# Nanobody design against a DUF669 domain-containing protein from Macrococcus

Target sequence: MFKFDANNTGFETIEPGEYEVYMNNYTLKQSSTGKDMVVANYTIRPDVEQPAKNQEIRFDNFVVTEKALWRFNSYAKAIGTPDGHDFGDAKGWAQAMLGRAVRVKTSLNDKGYAQVDGFKQTKYPDFAIEPEIKKEVPQTNPFAQATGPIDISDDSMPF

Starting nanobody, numbered sequentially along the chain: QVQLVESGGGLVQAGGSLRLSCAASRSIFGILSMGWYRQAPGKQRELVADIFSDGSALYADSVKGRFTIARDNAKNTAYLQMNSLKPEDTAVYYCNARIGGRRLLILWGQGTQVTVSS

Predicted structure:
């Protein structure tokens, strides 16, 4: 006799909690009302003892509006940005956040995916682990090694 | 494999200056920023300065006006000029490079000790 086990459906979620992460990429878009927007994805750091290592938290939106500026500022504070620093624009902000260790608080959205509720200073600032992307291509052409830079990263993250 | 090599640390009297260097072992496409973090005993590693590919720079409040970050793209090298050094600046200073692409790549140096005596 087979009993139904709701806990063994093959679906895996990132349980609500706090996680040590880094932004692994971003996309610049405009909202439907023409506001600048950053869409960020995060990797849960594998170099910290925590659940869900290497899983992603995806599609975190940062819309440039007065109402939403607190999210940009909260993240910037969490990475140690000096008060009054001018990132210039949403791209400058995203470039500054990209790849920096940060701690996030998460919940589940209505579809059961993790969403980011807040940003905190990392408890593990020794961020020495390489992201999984683009490590493999730095020396695919011996002549490029001899005469020019190596590309150790690939294209921008796809969307 | 690419490495970051730091130099320029040492012992200096308060009010003195040091210049740290960080060189990539070879040229790298897609460097978003190069910068410095520091860690004093018993404290978290903190951002000191970071310089983006367009030359704009970000500084911690504690070093603003005293430290200047610059980069030489031709040499794949970042420099941190540290002036008016204080005992509170004593730490291991780590170079960092952030490289964009399909995914972020982060490189760290081994660290160089800076000690500021009173």

Nothing here is measured in a lab: both the structures and the effects of replacements are computed predictions.

## The CDR loops and the target's Arg100

Round 1 makes the CDR1 replacement S27L, and computed binding goes down. The binder's Ser27 rests against target Pro149 and forms a main-chain hydrogen bond with target Ile150. Leucine could in principle keep that bond, so its bulk may be the difficulty, but the variant cannot be placed reliably. The starting design remains the parent sequence.

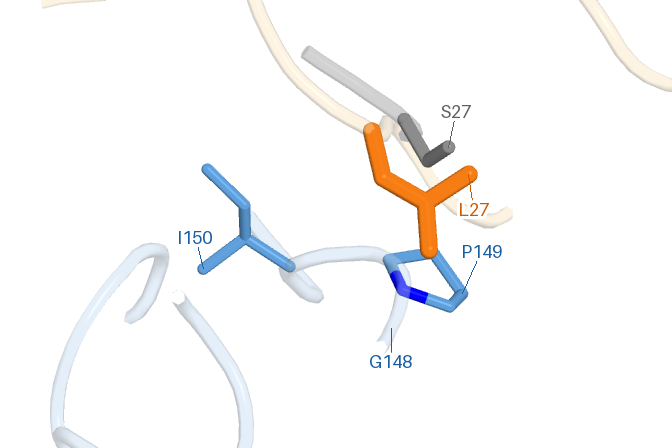
S27L laid onto the earlier pose near target Pro149 and Ile150, with the old side chain gray, the new one orange and target residues blue. These views use one predicted model apiece and draw its polar contacts as dashes; the text counts only contacts that most of the models share.

Round 2 combines F52D and L58V in CDR2 with L104I in CDR3, and comes out behind in the prediction. In the parent sequence, Phe52 covers target Ala96, Leu58 meets target Pro82 and His85, and Leu104 lies on target Leu98 and Gly99. Adding a charge and reshaping both leucines may spoil this largely nonpolar packing, though the new contacts are uncertain.

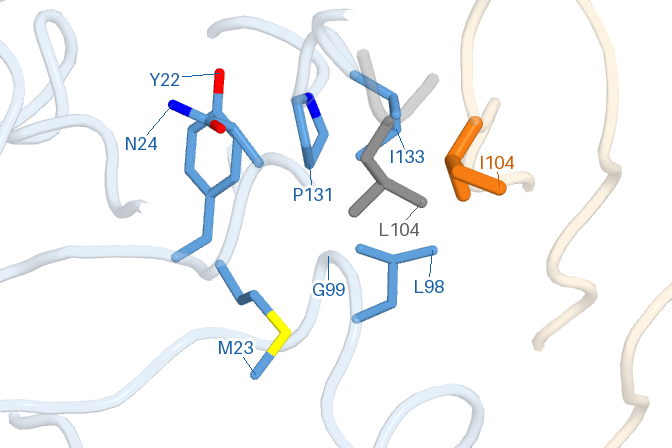
L104I with target Tyr22, Leu98, Gly99 and Ile133.

With I99W and L104F in round 3, the modelled interaction gets weaker. The binder's Ile99 touches target Ile152, while Leu104 sits on target Leu98 and Gly99. Both replacements swap an aliphatic side chain for a larger aromatic one, which could crowd CDR3. No dependable binding geometry emerges to check this.

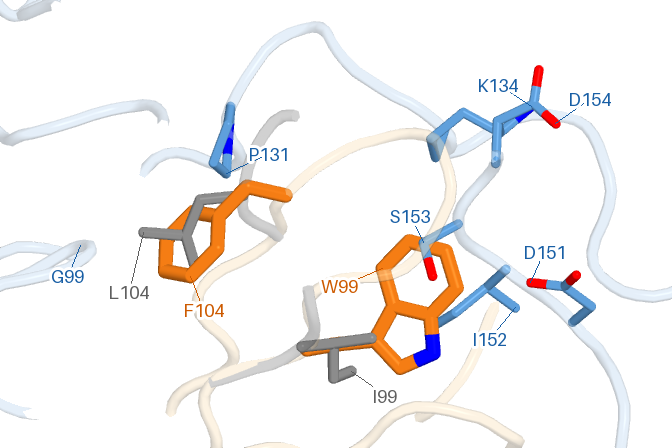
I99W and L104F laid onto the earlier pose near target Gly99, Pro131 and Ile152.

Round 4 brings together D50E, L58G and L105F, a set expected to reduce affinity. The binder's Asp50 forms a salt bridge with target Arg100, and glutamate keeps the charge but reaches farther. Glycine removes the side chain lying on target Pro82 and His85, and phenylalanine enlarges the one on target Ile152. The predicted complex is too uncertain to single out a cause.

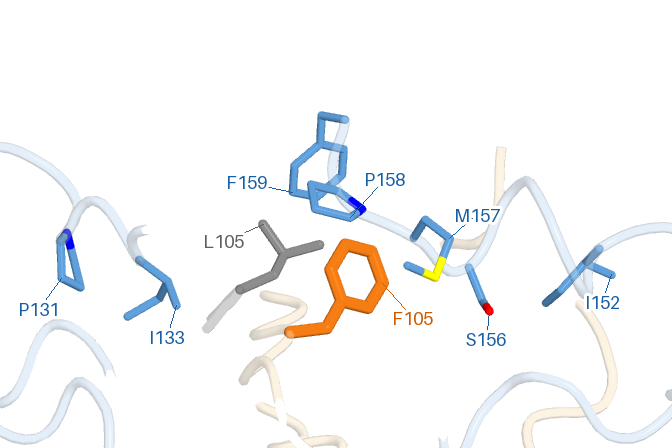
L105F with target Pro131, Ile133, Ile152 and Met157.

Round 5 pairs D50N with F52V, and computed binding falls. Asparagine cannot supply the negative charge that Asp50 offers target Arg100, and valine has less surface than Phe52 to lay on target Ala96. Either loss could matter, and the model finds no convincing placement.

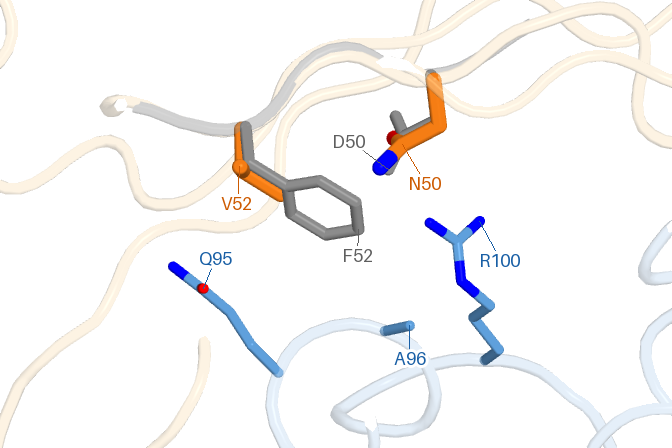
D50N and F52V laid onto the earlier pose beside target Gln95, Ala96 and Arg100.

The replacements in round 6 are L104R and L105T, which weaken the modelled interaction. The original leucines give nonpolar contact to target Leu98 and Gly99 and to target Ile152, respectively. A charged residue and a small polar one plausibly suit these surfaces less well, although their own contacts remain unresolved.

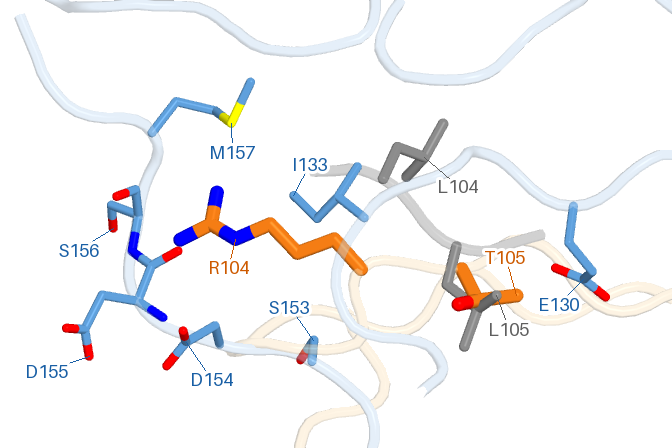
L104R and L105T laid onto the earlier pose near target Glu130, Ile133 and Asp154.

In round 7, G101K with R102F comes out behind in the prediction. The binder's Gly101 only grazes target Ser153 through Ser156, while Arg102 lies against target Asp154 and Asp155. Phenylalanine is an unlikely partner for those acids, and lysine may restrict the loop, but the variant's position is unclear. Nothing from these rounds is carried forward.

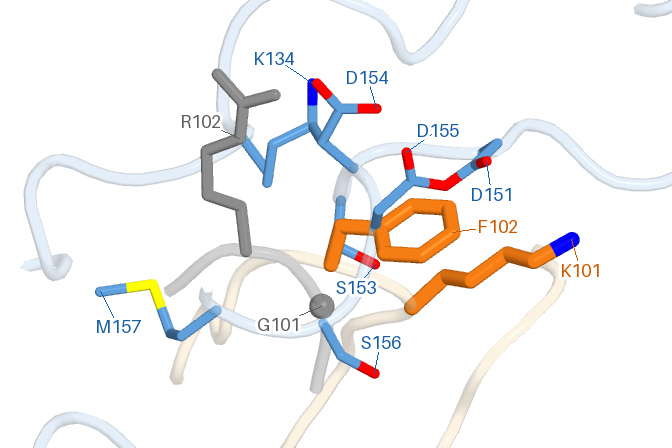
G101K and R102F laid onto the earlier pose near target Ser153, Asp154 and Asp155.

## Binder position 59 and the target's Pro82

Round 8 makes the CDR2 replacement Y59R, and computed binding goes up sharply. Tyrosine and arginine alike just brush target Pro82, so local contacts do not explain the gain. Elsewhere, the binder's Leu104 gains contact with target Ile129, suggesting an indirect effect on how CDR3 settles. This variant becomes the parent sequence.

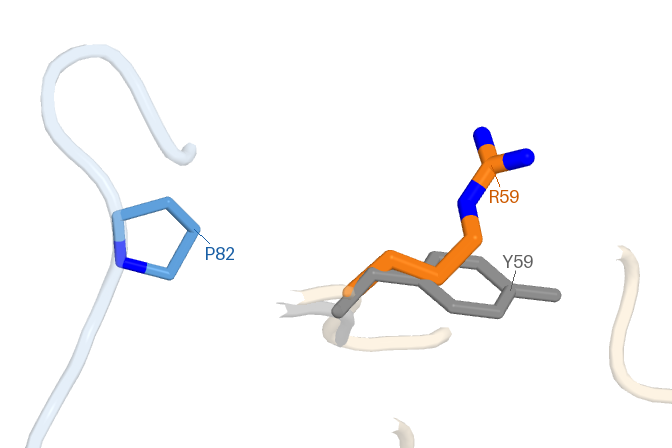
Y59R beside target Pro82.

Round 9 combines R59Y, I99V and I106L, and the modelled interaction gets much weaker. The binder's Ile99 now has no consistent target partner. Its Ile106, however, lies against target Gly99, Phe127, Ala128 and Ile129, with a main-chain hydrogen bond to Ile129. Undoing Y59R could account for the drop, and leucine's different branching may add to it. The variant has no trustworthy pose and is set aside.

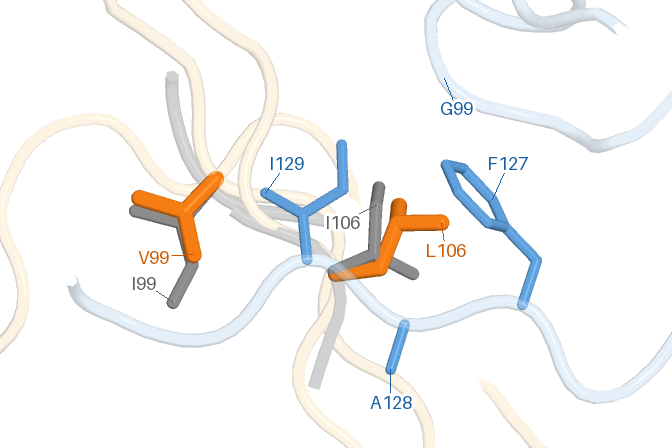
I99V and I106L laid onto the earlier pose, with target Gly99 and Phe127 through Ile129.

## CDR3 along the target's Phe127 to Pro131

Round 10 introduces L104N, L105P and I106G, together expected to reduce affinity greatly. In the parent sequence, Leu104 nestles among target Tyr22, Leu98 and Ile129, Leu105 meets target Ile129 and Pro131, and Ile106 pairs its backbone with target Ile129. The replacements strip nonpolar surface and alter backbone flexibility all at once. That probably undermines the segment, for which no clear arrangement is predicted.

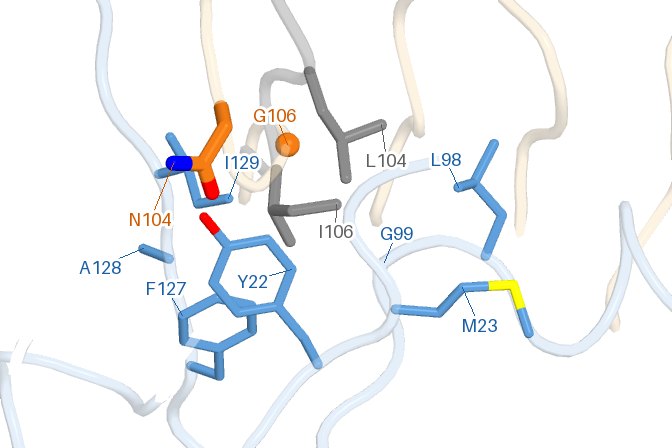
L104N and I106G laid onto the earlier pose near target Tyr22, Leu98 and Ile129.

With L107P alone in round 11, computed binding goes down steeply. The binder's Leu107 leans on target Glu130, between Ile106 and Trp108, which both hydrogen-bond to the target's backbone. Proline lacks an amide hydrogen and constrains the chain, so it may distort this stretch. The model cannot settle on a complex.

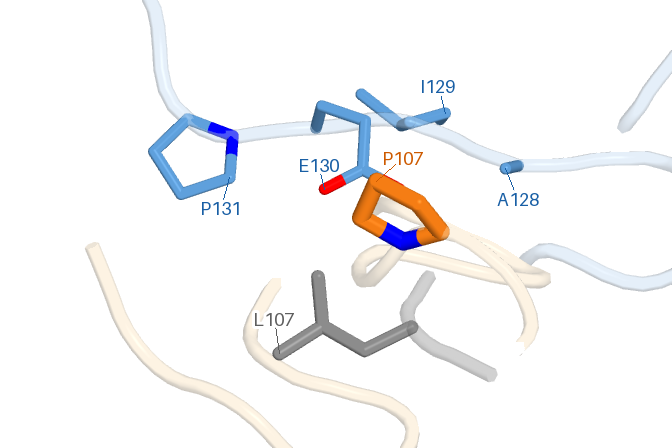
L107P laid onto the earlier pose beside target Ala128 through Pro131.

Round 12 tries D50E, L104W and L107I, and comes out far behind in the prediction. It lengthens the acid paired with target Arg100, puts a large ring where leucine meets target Tyr22, Leu98 and Ile129, and changes the branching beside target Glu130. Any of these might disturb the fit, and the resulting contacts are in doubt.

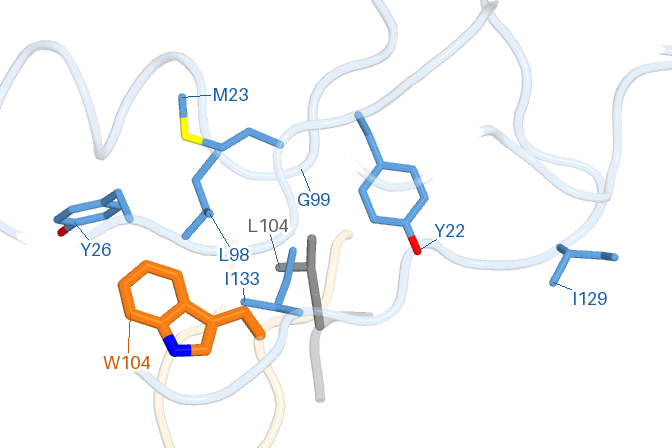
L104W with target Tyr22, Leu98, Gly99 and Ile129.

Round 13 makes L104F by itself, and the modelled interaction becomes far weaker. The nanobody adopts a different pose, in which Phe104 keeps target Leu98 but trades target Tyr22 and Ile129 for Gln95 and Ile133. The site seems to prefer leucine's shape, with hydrophobicity alone being insufficient. The round 8 design stays the parent sequence.

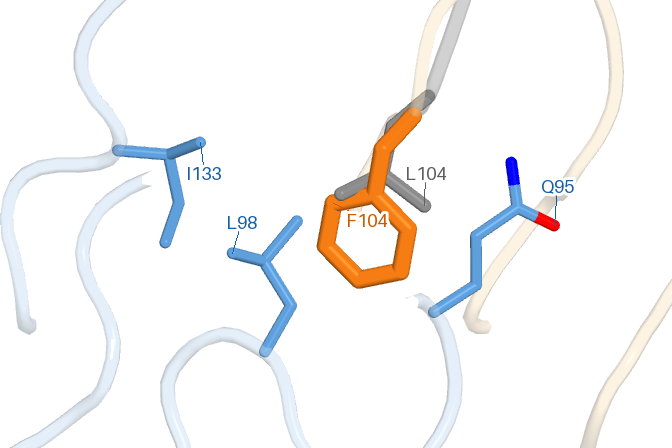
L104F with target Gln95, Leu98 and Ile133, the old binder laid onto the new pose.

## The target's Leu98 and C-terminal tail

Round 14 pairs L32I in CDR1 with I106V, and computed binding goes up. Leu32 scarcely reaches target Leu98, whereas Ile32 sits against both Leu98 and Gln95. Val106, branched at the beta carbon like isoleucine, retains the same target partners and the backbone bond to Ile129. The added packing at 32 is a plausible cause, though neither replacement is tested alone. Both enter the parent sequence.

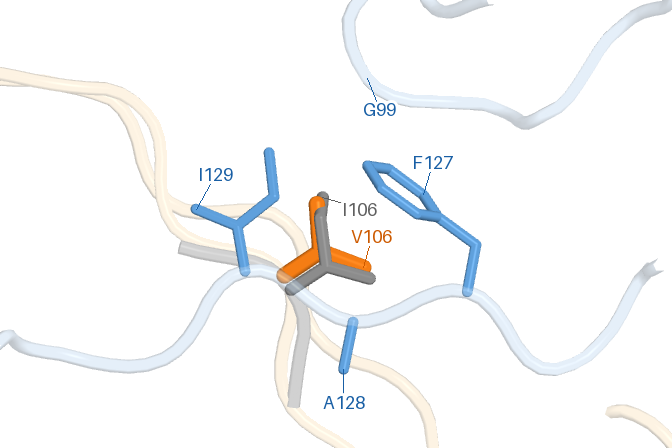
I106V with target Gly99, Phe127, Ala128 and Ile129.

Round 15 combines G100M, G101S and L105F, which are expected to enhance affinity. The binder's glycines only skim target Met157. In their place, Met100 lies on target Leu98, and Ser101 hydrogen-bonds to target Asp151 and Ser153. Where Leu105 meets only target Pro131, Phe105 also reaches Glu130, Ile152 and Ser153. Elsewhere, the binder's Arg26 and Ser27 gain contact with target Ile150 and Pro149, respectively, while its Arg103 loses a hydrogen bond to the target's Glu130 backbone.

Together the replacements may hold the target's tail more firmly. L105F also appears in round 4, so its value may depend on the surrounding sequence. All three are carried forward.

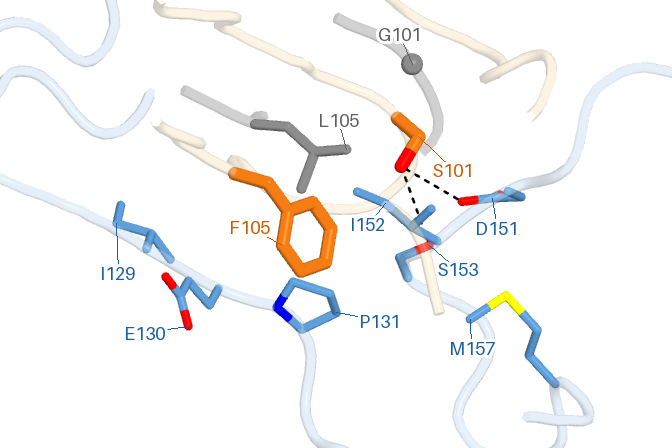
G101S and L105F with target Glu130, Pro131, Asp151, Ile152 and Ser153.

Round 16 makes the replacement F105N, and computed binding drops substantially. The binder's Phe105 spans target Glu130, Pro131, Ile152 and Ser153, and a small polar amide probably cannot cover that surface. The variant is not placed with any certainty, and the parent sequence is kept.

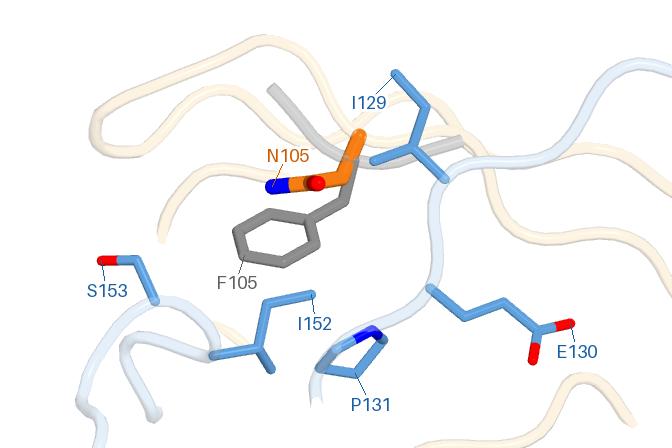
F105N laid onto the earlier pose near target Glu130, Pro131, Ile152 and Ser153.

## What the target wants from a binder

The best design overall comes from round 15 and carries L32I, Y59R, G100M, G101S, L105F and I106V. It comes out far ahead of the start in the prediction, with a confidently modelled interface.

Final sequence: QVQLVESGGGLVQAGGSLRLSCAASRSIFGIISMGWYRQAPGKQRELVADIFSDGSALRADSVKGRFTIARDNAKNTAYLQMNSLKPEDTAVYYCNARIMSRRLFVLWGQGTQVTVSS

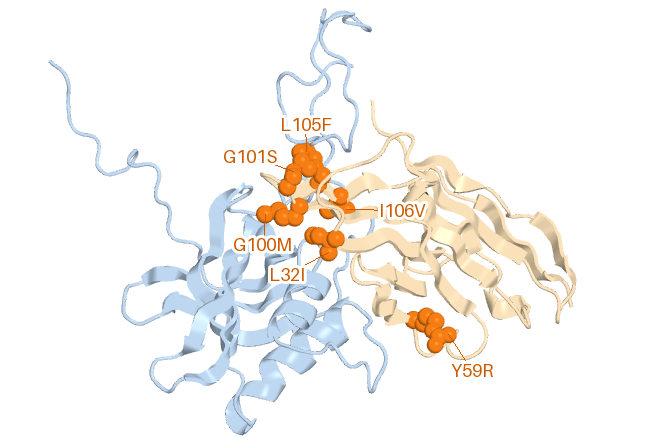
The final complex, with the target pale blue, the binder pale orange and side chains that differ from the start as orange spheres.

The predictions favor a nonpolar CDR3 stretch: leucine at binder position 104 against target Tyr22, Leu98, Gly99 and Ile129, phenylalanine at 105 between target Pro131 and Ile152, and valine or isoleucine at 106, pairing its backbone with target Ile129. Leu107 and Trp108 continue this contact. Arginine at 59 is strongly favored over tyrosine, for reasons its contacts leave unexplained.

Around target Arg100, the favored design keeps Asp50 and Tyr37 as polar partners. Its Phe52, Leu58, Ile32 and Met100 cover target Ala96, Pro82, His85 and Leu98, while its Arg98 hydrogen-bonds to the nearby target backbone. The target's acidic tail receives hydrogen bonds from Ser101 and the CDR1 backbone, and a salt bridge from Arg102. Support for these side chains comes from modelled contacts and combined replacements.

The clearest predicted liabilities are leucine at binder position 27, phenylalanine at 104, asparagine at 105 and proline at 107. Replacing Asp50, Phe52 or Leu58 also looks risky, although those changes are only tested in combination.